# Antibody Fv mutations against a Glycomyces anti-anti-sigma factor

Target, the Glycomyces anti-anti-sigma factor (residues unprefixed): MTADPTIGIWPLRIEECECHRDGLTVSGEIDLNGHDEWEHALRLATGRSAAVHLHLAELRFIDVRGVTLLVNIADGLSDGKRIVVHEAPPGLQRVMKVLWPEAGTAIAIEGER

Starting Fv (heavy chain H: and light chain L:, each numbered sequentially): VH: QVQLQQSGAEVKKPGSSVKVSCKASGGSESYYAISWVRQAPGQGLEWMGGIQLYSGNTNYAQKFQGRVTITADESTSTAYMELSSLRSEDTAVYYCAQHAHGTTAALYWGKGTLVTVSS VL: SYVLTQPPSASGTPGQRVAISCSGSNSNIGFNTAHWYQQLPGAAPKLLIYSNNKRPSGVPDRFSGSNSGTSASLAISRLQSEDEADYYCAAVSYRERVLVFGGGTKVTVL

The predicted pose of the binder on its target:
């Protein structure tokens, strides 16, 4: 990876990943400044693909509303669709367990940092 | 309600520089960044660059890389745009615009500063 | 050419519906939200629609926004003479690390 700064005037960066069609690489922070962009990207990707890969290695922070958006979108997916999370930040699973203890059949965590 | 007050119109010679100020008032925590957008007579809107107020981080449009410098003074709630090596095609109205929390949109706009470049 | 493409003009009579397209790509409207600005003659731009379809306070509900794939659309229903203005779409392009504007659409009310 070239030295591409995640720091700019927009604290959240979401790009199509090179490894999967409609997979996402997410960098920076998901907070009140990023919720609309986070929701938009998730809905687009899940609307286009049966399996959406989220690469969260560069995600430094995600708030409760950001996790809630992810879980709610996943819960709304039709049978057979899923979201695969790579390199999940440490707090992500904890928030999911607290808020959605019965959720997660549509979300697969395939790596934690 | 946030108001953006820009510095007054300027007349400049080719080759010189101009520095336009943009002061935010109204005491709002609803914004995080300032953009500079210009509009030449009869033309569309052209984003020049912006600055995130909390970090001082900047982004510039490639067209203006090397000629534009955007800074901010958080203590006075003032942003500045300096454009160097002015040419006649830099004659335009220069707007500052404040980005709201929760979106990348520019919610509040200054009234604009006319910069005229002529010999 | 512009990254975001708008028709240069559109027109209608009072009471009609006018729609303005904005065509982009995955690097901007596809994975980023679209915004719309209205610029009345002689005035600064004003935010009209943000985050695809949200209206700021004070914007009449006859203005609406929508997205499909890599395109956005602004619709003006019940067109009024005061809607005669230039309209610009905008989005972030993270590949280029810029905010991009469309070329603008002049709406004429006949």
């Amino acid at each position: 990876m070239t030295a591409d700064p995640t720091i700019g005037i927009w604290p959240l960066r979401i790009e199509e990943c090179e490894c999967h069609r409609d997979g996402l690489t997410v960098s920076g922070e998901i907070d009140l400044n990023g919720h609309d962009e986070w929701e938009h990207a998730l809905r687009l990707a899940t609307g286009r693909s049966a399996a959406v890969h989220l690469h969260l290695a560069e995600l430094r922070f995600i708030d409760v509303r950001g996790v809630t958006l992810l879980v709610n979108i996943a819960d709304g997916l039709s049978d057979g669709k899923r979201i695969v999370v790579h390199e999940a930040p440490p707090g992500l699973q904890r928030v999911m367990k607290v808020l959605w203890p019965e959720a997660g059949t549509a979300i697969a965590i395939e790596g934690e940092r | 309600q946030v108001q953006l007050q820009q510095s007054g119109a300027e007349v400049k010679k080719p080759g010189s520089s101009v520095k336009v100020s943009c002061k935010a008032s109204g005491g709002s925590e609803s914004y995080y960044a300032i953009s500079w957008v210009r509009q030449a007579p009869g033309q569309g809107l052209e984003w020049m660059g912006g600055i995130q107020l909390y970090s001082g981080n900047t982004n510039y449009a490639q067209k203006f890389q090397g000629r534009v410098t955007i800074t901010a003074d958080e203590s006075t709630s003032t942003a500045y745009m300096e454009l160097s090596s002015l040419r006649s095609e830099d004659t335009a109205v220069y707007y500052c615009a404040q980005h709201a929390h929760g979106t990348t949109a520019a919610l509040y706009w200054g009234k604009g500063t006319l910069v005229t470049v002529s010999s | 050419s512009y990254v975001l493409t708008q028709p240069p003009s559109a027109s209608g009579t009072p009471g009609q519906r006018v729609a303005i397209s904005c065509s982009g790509s995955n690097s901007n409207i596809g994975f980023n939200t679209a915004h719309w600005y209205q610029q009345l003659p002689g005035a600064a731009p004003k935010l009209l629609i943000y985050s695809n379809n949200k209206r700021p306070s004070g914007v009449p509900d006859r203005f609406s926004g929508s997205n499909s794939g890599t395109s956005a659309s602004l619709a003006i229903s019940r067109l009024q003479s005061e809607d005669e203005a230039d309209y610009y779409c905008a989005a972030v392009s993270y590949r280029e690390r810029v905010l991009v504007f469309g070329g603008g659409t002049k709406v004429t009310v006949l």

All structures and mutation effects were computed, not measured.

## Valine in place of L:Phe31

In CDR-L1, L:Phe31 lay against target residues Glu16, Leu24, Ala41 and Leu44. The valine mutant was a far better predicted binder and became the baseline. Valine kept Leu24 and exchanged the other contacts for Ile14 and Glu15, suggesting that a compact hydrophobic group fitted better along the target's strand.

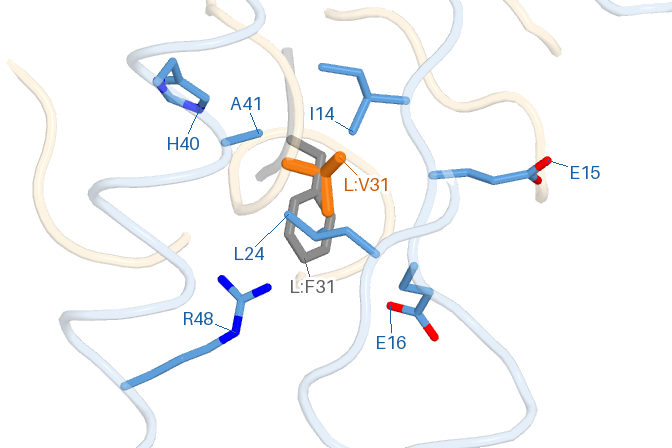
Valine in place of L:Phe31 near Ile14, Glu15 and Leu24, with the old side chain gray, the new orange and the target blue. These views use one predicted model apiece and draw its polar contacts as dashes; the discussion ignores those that don't recur across predictions.

## Threonine in place of H:Asn57, leucine in place of L:Tyr94, glutamine in place of L:Arg97

H:Asn57 in CDR-H2 touched Ile7. In CDR-L3, L:Tyr94 touched Trp10, Arg13 and Glu15, while L:Arg97 had no stable partner. The predicted effect was positive, and all three were kept.

Threonine met Gly8, and leucine contacted Leu12, Arg13, Ile14 and Glu37. Glutamine hydrogen-bonded to the backbone of Ile9, Trp10 and Leu12. Its amide plausibly secured that stretch, though no mutation's contribution was isolated.

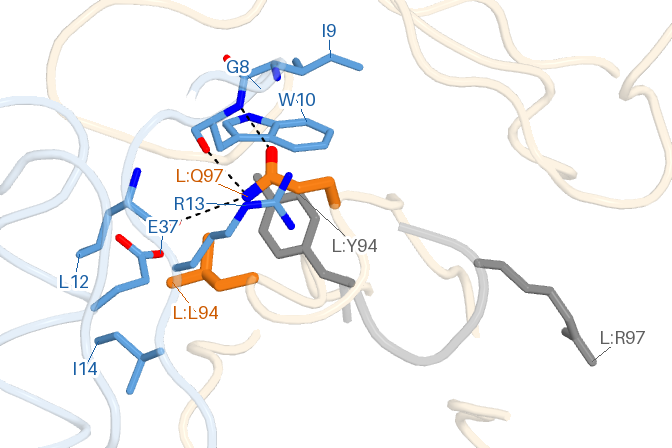
Leucine and glutamine in place of L:Tyr94 and L:Arg97 near Trp10 and Leu12, with the old binder overlaid on the new pose.

## Serine in place of H:Thr104, glutamate in place of L:Arg95

H:Thr104 in CDR-H3 packed against Trp10 and hydrogen-bonded to Glu37. L:Arg95 touched Glu15 and bonded through its backbone to Arg13. The pair was expected to reduce affinity sharply. No reliable pose emerged, leaving the lost methyl group and repulsion from Glu15 as untested explanations.

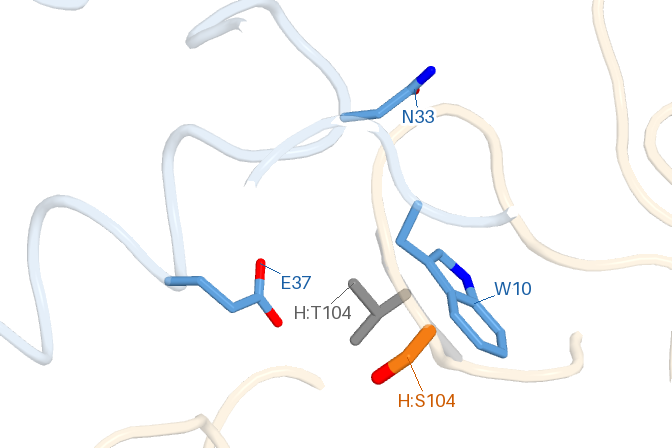
Serine in place of H:Thr104, overlaid on the baseline pose near Trp10 and Glu37.

## Alanine in place of H:Thr104

The same threonine, beside Trp10 and Glu37, was mutated alone. This gave a much poorer predicted binder. Alanine still touched Trp10 but had no hydroxyl for Glu37, and H:Tyr32 lost its contacts too. The missing hydrogen bond probably mattered.

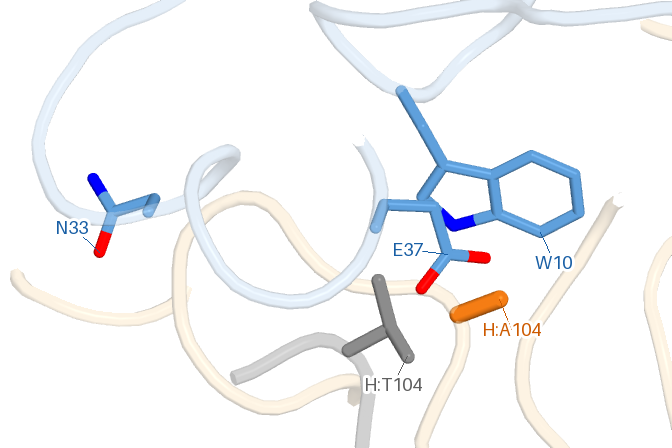
Alanine in place of H:Thr104, near Trp10 and Glu37.

## Glycine in place of H:Tyr32

This CDR-H1 tyrosine hydrogen-bonded to Trp10 and rested against it and Asn33. Its removal had a negative predicted effect. Glycine made no lasting contact, suggesting that the ring and hydroxyl had supported the target's loops.

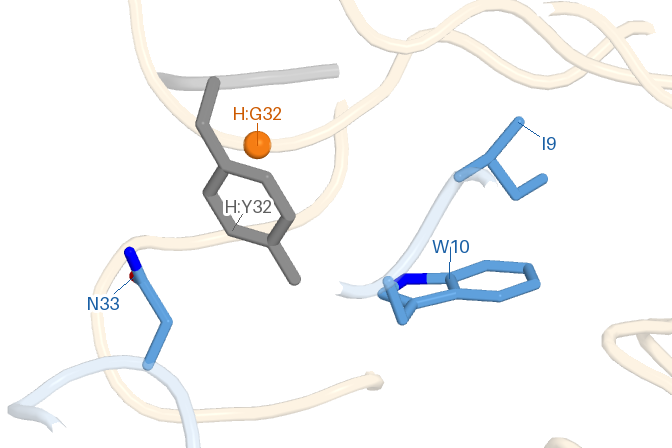
Glycine in place of H:Tyr32, near Trp10 and Asn33.

## Histidine in place of H:Asn59

H:Asn59 in CDR-H2 leaned on Ile9. Histidine was expected to reduce affinity. It also touched Ile9, but H:Tyr32 lost its bond to Trp10, so the larger ring may have disturbed the surrounding fit.

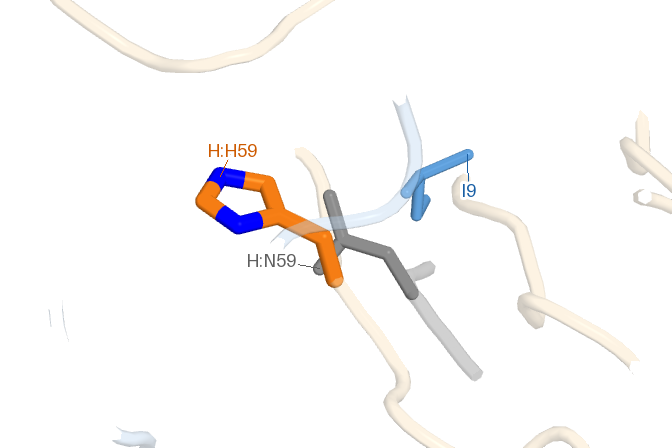
Histidine in place of H:Asn59, beside Ile9.

## Isoleucine in place of H:Gly50

H:Gly50 in CDR-H2 only grazed Ile9. The predicted effect of isoleucine was strongly negative. It reached Ile9 and Trp10, but H:Trp47 and H:Asn59 lost Ile9, and H:Tyr32 lost its Trp10 bond. The added bulk apparently crowded out existing contacts.

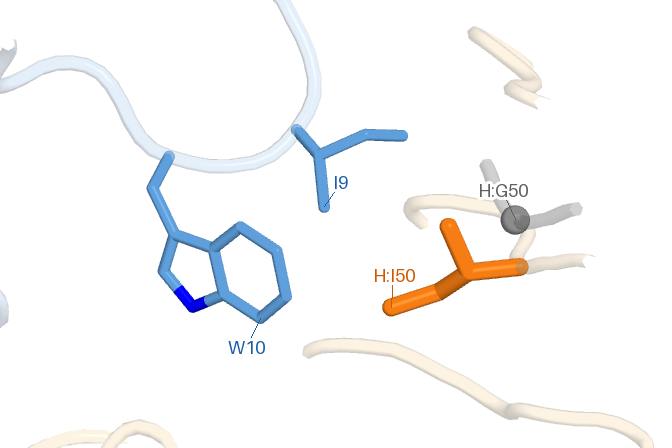
Isoleucine in place of H:Gly50, near Ile9 and Trp10.

## Arginine in place of H:Gln52, serines in place of H:His101 and H:Thr103

H:Gln52 in CDR-H2 touched Ile9. In CDR-H3, H:His101 contacted Leu32 and hydrogen-bonded to Asn33, which H:Thr103 brushed. The mutant was a far poorer predicted binder. Arginine reached Ile9 and Pro11, but the serines made little or no contact. Looser packing around Asn33 was one possible cause, inseparable here from the added charge.

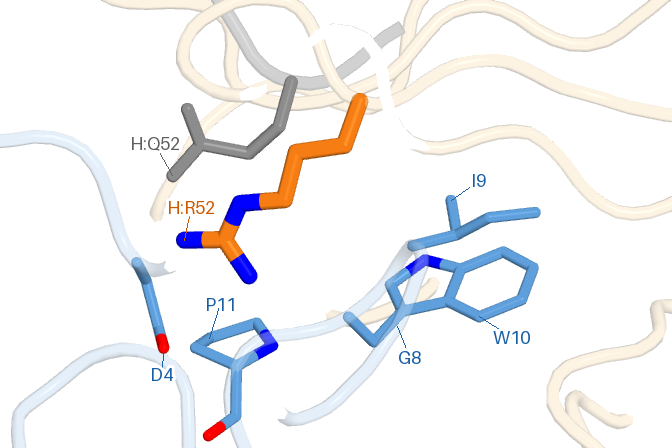
Arginine in place of H:Gln52, near Ile9 and Pro11.

## Leucine in place of L:Ile29, arginine in place of L:Gly30

In CDR-L1, L:Ile29 lacked a consistent contact and L:Gly30 skimmed His40 and Leu44. Together the mutations were expected to enhance affinity, and both entered the baseline.

The leucine's backbone hydrogen-bonded to His40. Arginine formed a salt bridge with Glu16 and lay against Arg48. The new interactions presumably outweighed repulsion between the arginines.

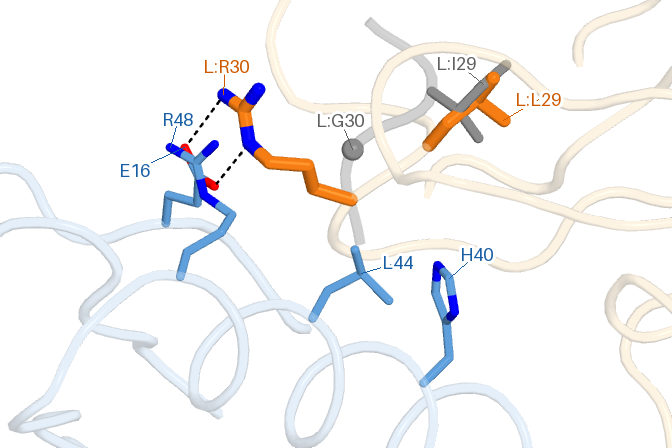
Leucine and arginine in place of L:Ile29 and L:Gly30, near Glu16, His40 and Arg48.

## Leucine in place of L:Ser27, aspartate in place of L:Ser51

L:Ser27 in CDR-L1 touched Glu16, and L:Ser51 in CDR-L2 hydrogen-bonded to Asp36. A much poorer predicted binder resulted. Leucine found no steady partner, while aspartate sat near Asp36 and Glu37, which probably repelled it.

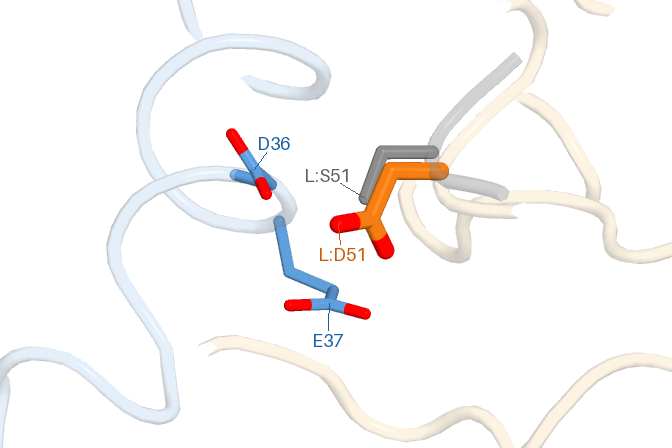
Aspartate in place of L:Ser51, near Asp36 and Glu37.

## Aspartate in place of L:Ser51 alone

This time only the serine bonded to Asp36 changed. The predicted effect was strongly negative, and the pose was uncertain. Aspartate alone was thus enough for a large loss, likely because it replaced a hydrogen-bond donor with a negative charge facing two carboxylates.

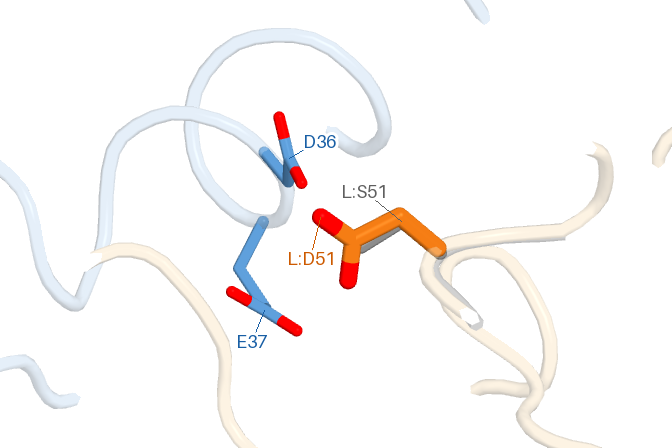
Aspartate in place of L:Ser51, overlaid on the baseline pose near Asp36 and Glu37.

## Glutamate in place of H:Ala33, aspartate in place of L:Ser51, proline in place of L:Leu94

H:Ala33 in CDR-H1 grazed Ile9, L:Ser51 bonded to Asp36, and L:Leu94 contacted Trp10, Leu12 through Ile14, and Glu37. These mutations were expected to reduce affinity greatly. The complex could not be modelled reliably, and with the unfavorable aspartate present, the other two could not be judged.

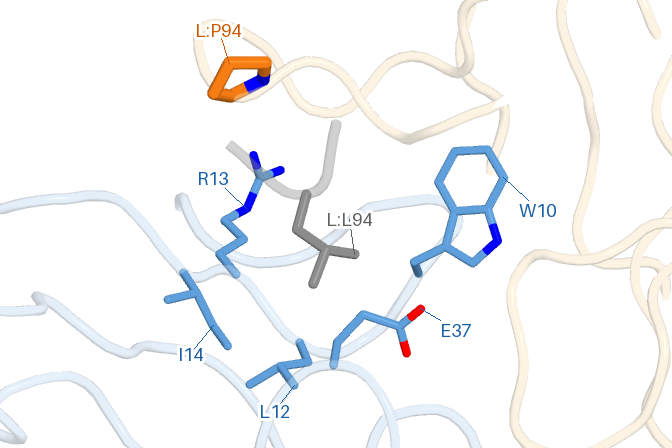
Proline in place of L:Leu94, overlaid on the baseline pose near Trp10, Leu12 and Ile14.

## Aspartate in place of H:His101

In this baseline, H:His101 hydrogen-bonded to Asn33. The predicted effect was neutral, and histidine stayed. Aspartate touched Leu32 instead, while H:Asn59 gained a bond to the Ile9 backbone. The Asn33 bond seemed either dispensable or compensated for.

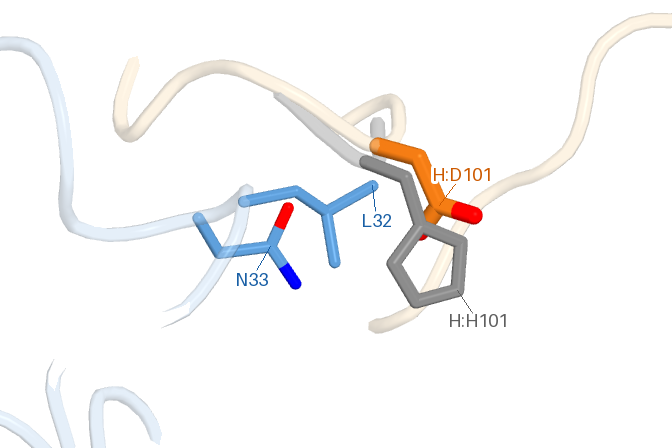
Aspartate in place of H:His101, near Leu32 and Asn33.

## Histidine in place of L:Thr33

L:Thr33 in CDR-L1 nestled against Asp36, Glu37 and His40 on the target's helix, hydrogen-bonding to Glu37. Histidine made a far poorer predicted binder. It kept those neighbors but not the bond, and framework residue L:Asn67 lost His40, suggesting that the ring fitted badly.

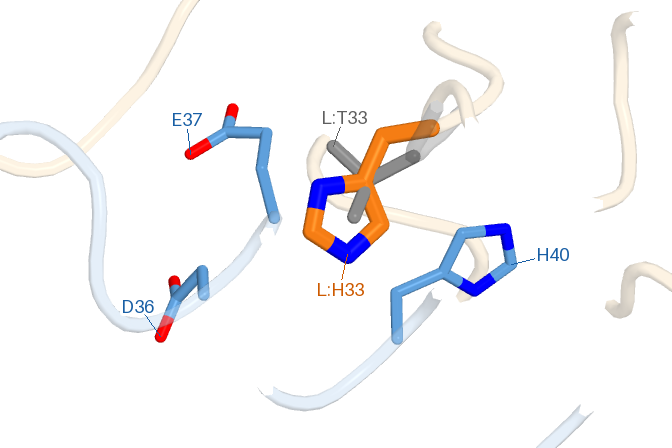
Histidine in place of L:Thr33, near Asp36, Glu37 and His40.

## Tyrosine in place of L:Thr33

A larger ring replaced the same Glu37-bonded threonine. It was expected to reduce affinity substantially. Tyrosine bonded to the Asp36 backbone but lost Glu37 entirely. As with histidine, bulk and the missing Glu37 bond were the likely causes.

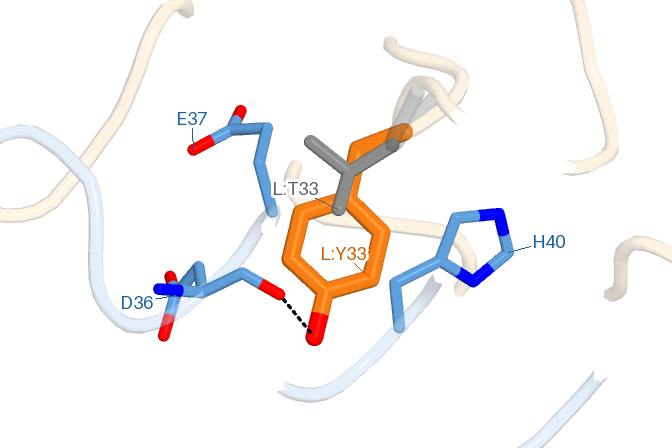
Tyrosine in place of L:Thr33, near Asp36, Glu37 and His40.

## Glutamine in place of H:His99, arginine in place of L:Thr33, tryptophan in place of L:Gln97

H:His99 in CDR-H3 touched Trp10, L:Thr33 bonded to Glu37, and L:Gln97 held the backbone around Trp10. The combined predicted effect was strongly negative. Without a dependable pose, lost hydrogen bonds and crowding remained conjectures, and no single mutation could be blamed.

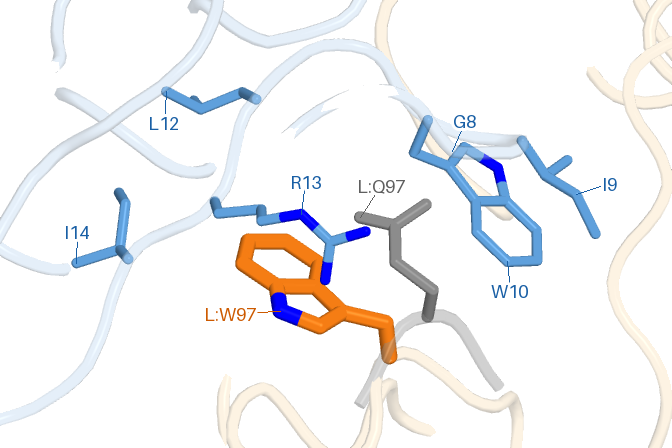
Tryptophan in place of L:Gln97, overlaid on the baseline pose near Ile9, Trp10 and Leu12.

## The final design and what the predictions favored

The best design, a far better predicted binder than the start, carried H:Thr57, L:Leu29, L:Arg30, L:Val31, L:Leu94 and L:Gln97.

Final Fv: VH: QVQLQQSGAEVKKPGSSVKVSCKASGGSESYYAISWVRQAPGQGLEWMGGIQLYSGTTNYAQKFQGRVTITADESTSTAYMELSSLRSEDTAVYYCAQHAHGTTAALYWGKGTLVTVSS VL: SYVLTQPPSASGTPGQRVAISCSGSNSNLRVNTAHWYQQLPGAAPKLLIYSNNKRPSGVPDRFSGSNSGTSASLAISRLQSEDEADYYCAAVSLREQVLVFGGGTKVTVL

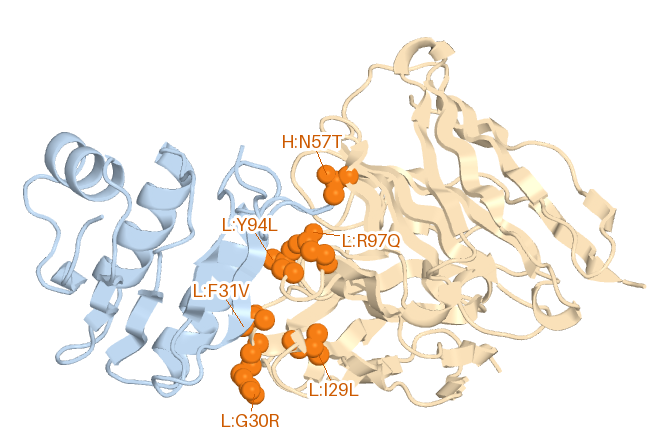
The final complex, with the target pale blue, the binder pale orange and mutated side chains as orange spheres.

Along the target's loop and strand from Ile7 to Glu16, the predictions favored compact, hydrophobic L:Val31 and aromatic H:Tyr32. Within combined mutations, they also favored aliphatic L:Leu94, the backbone-bonding amide of L:Gln97, and positive L:Arg30 near Glu16. At the acidic Asp36 and Glu37, they favored small hydroxyl donors: L:Ser51, L:Thr33 and H:Thr104.

Although H:His101 tolerated aspartate, the predictions argued against negative charge at L:Ser51, rings at L:Thr33, added bulk at H:Gly50 or H:Asn59, and trimming H:Tyr32 or H:Thr104.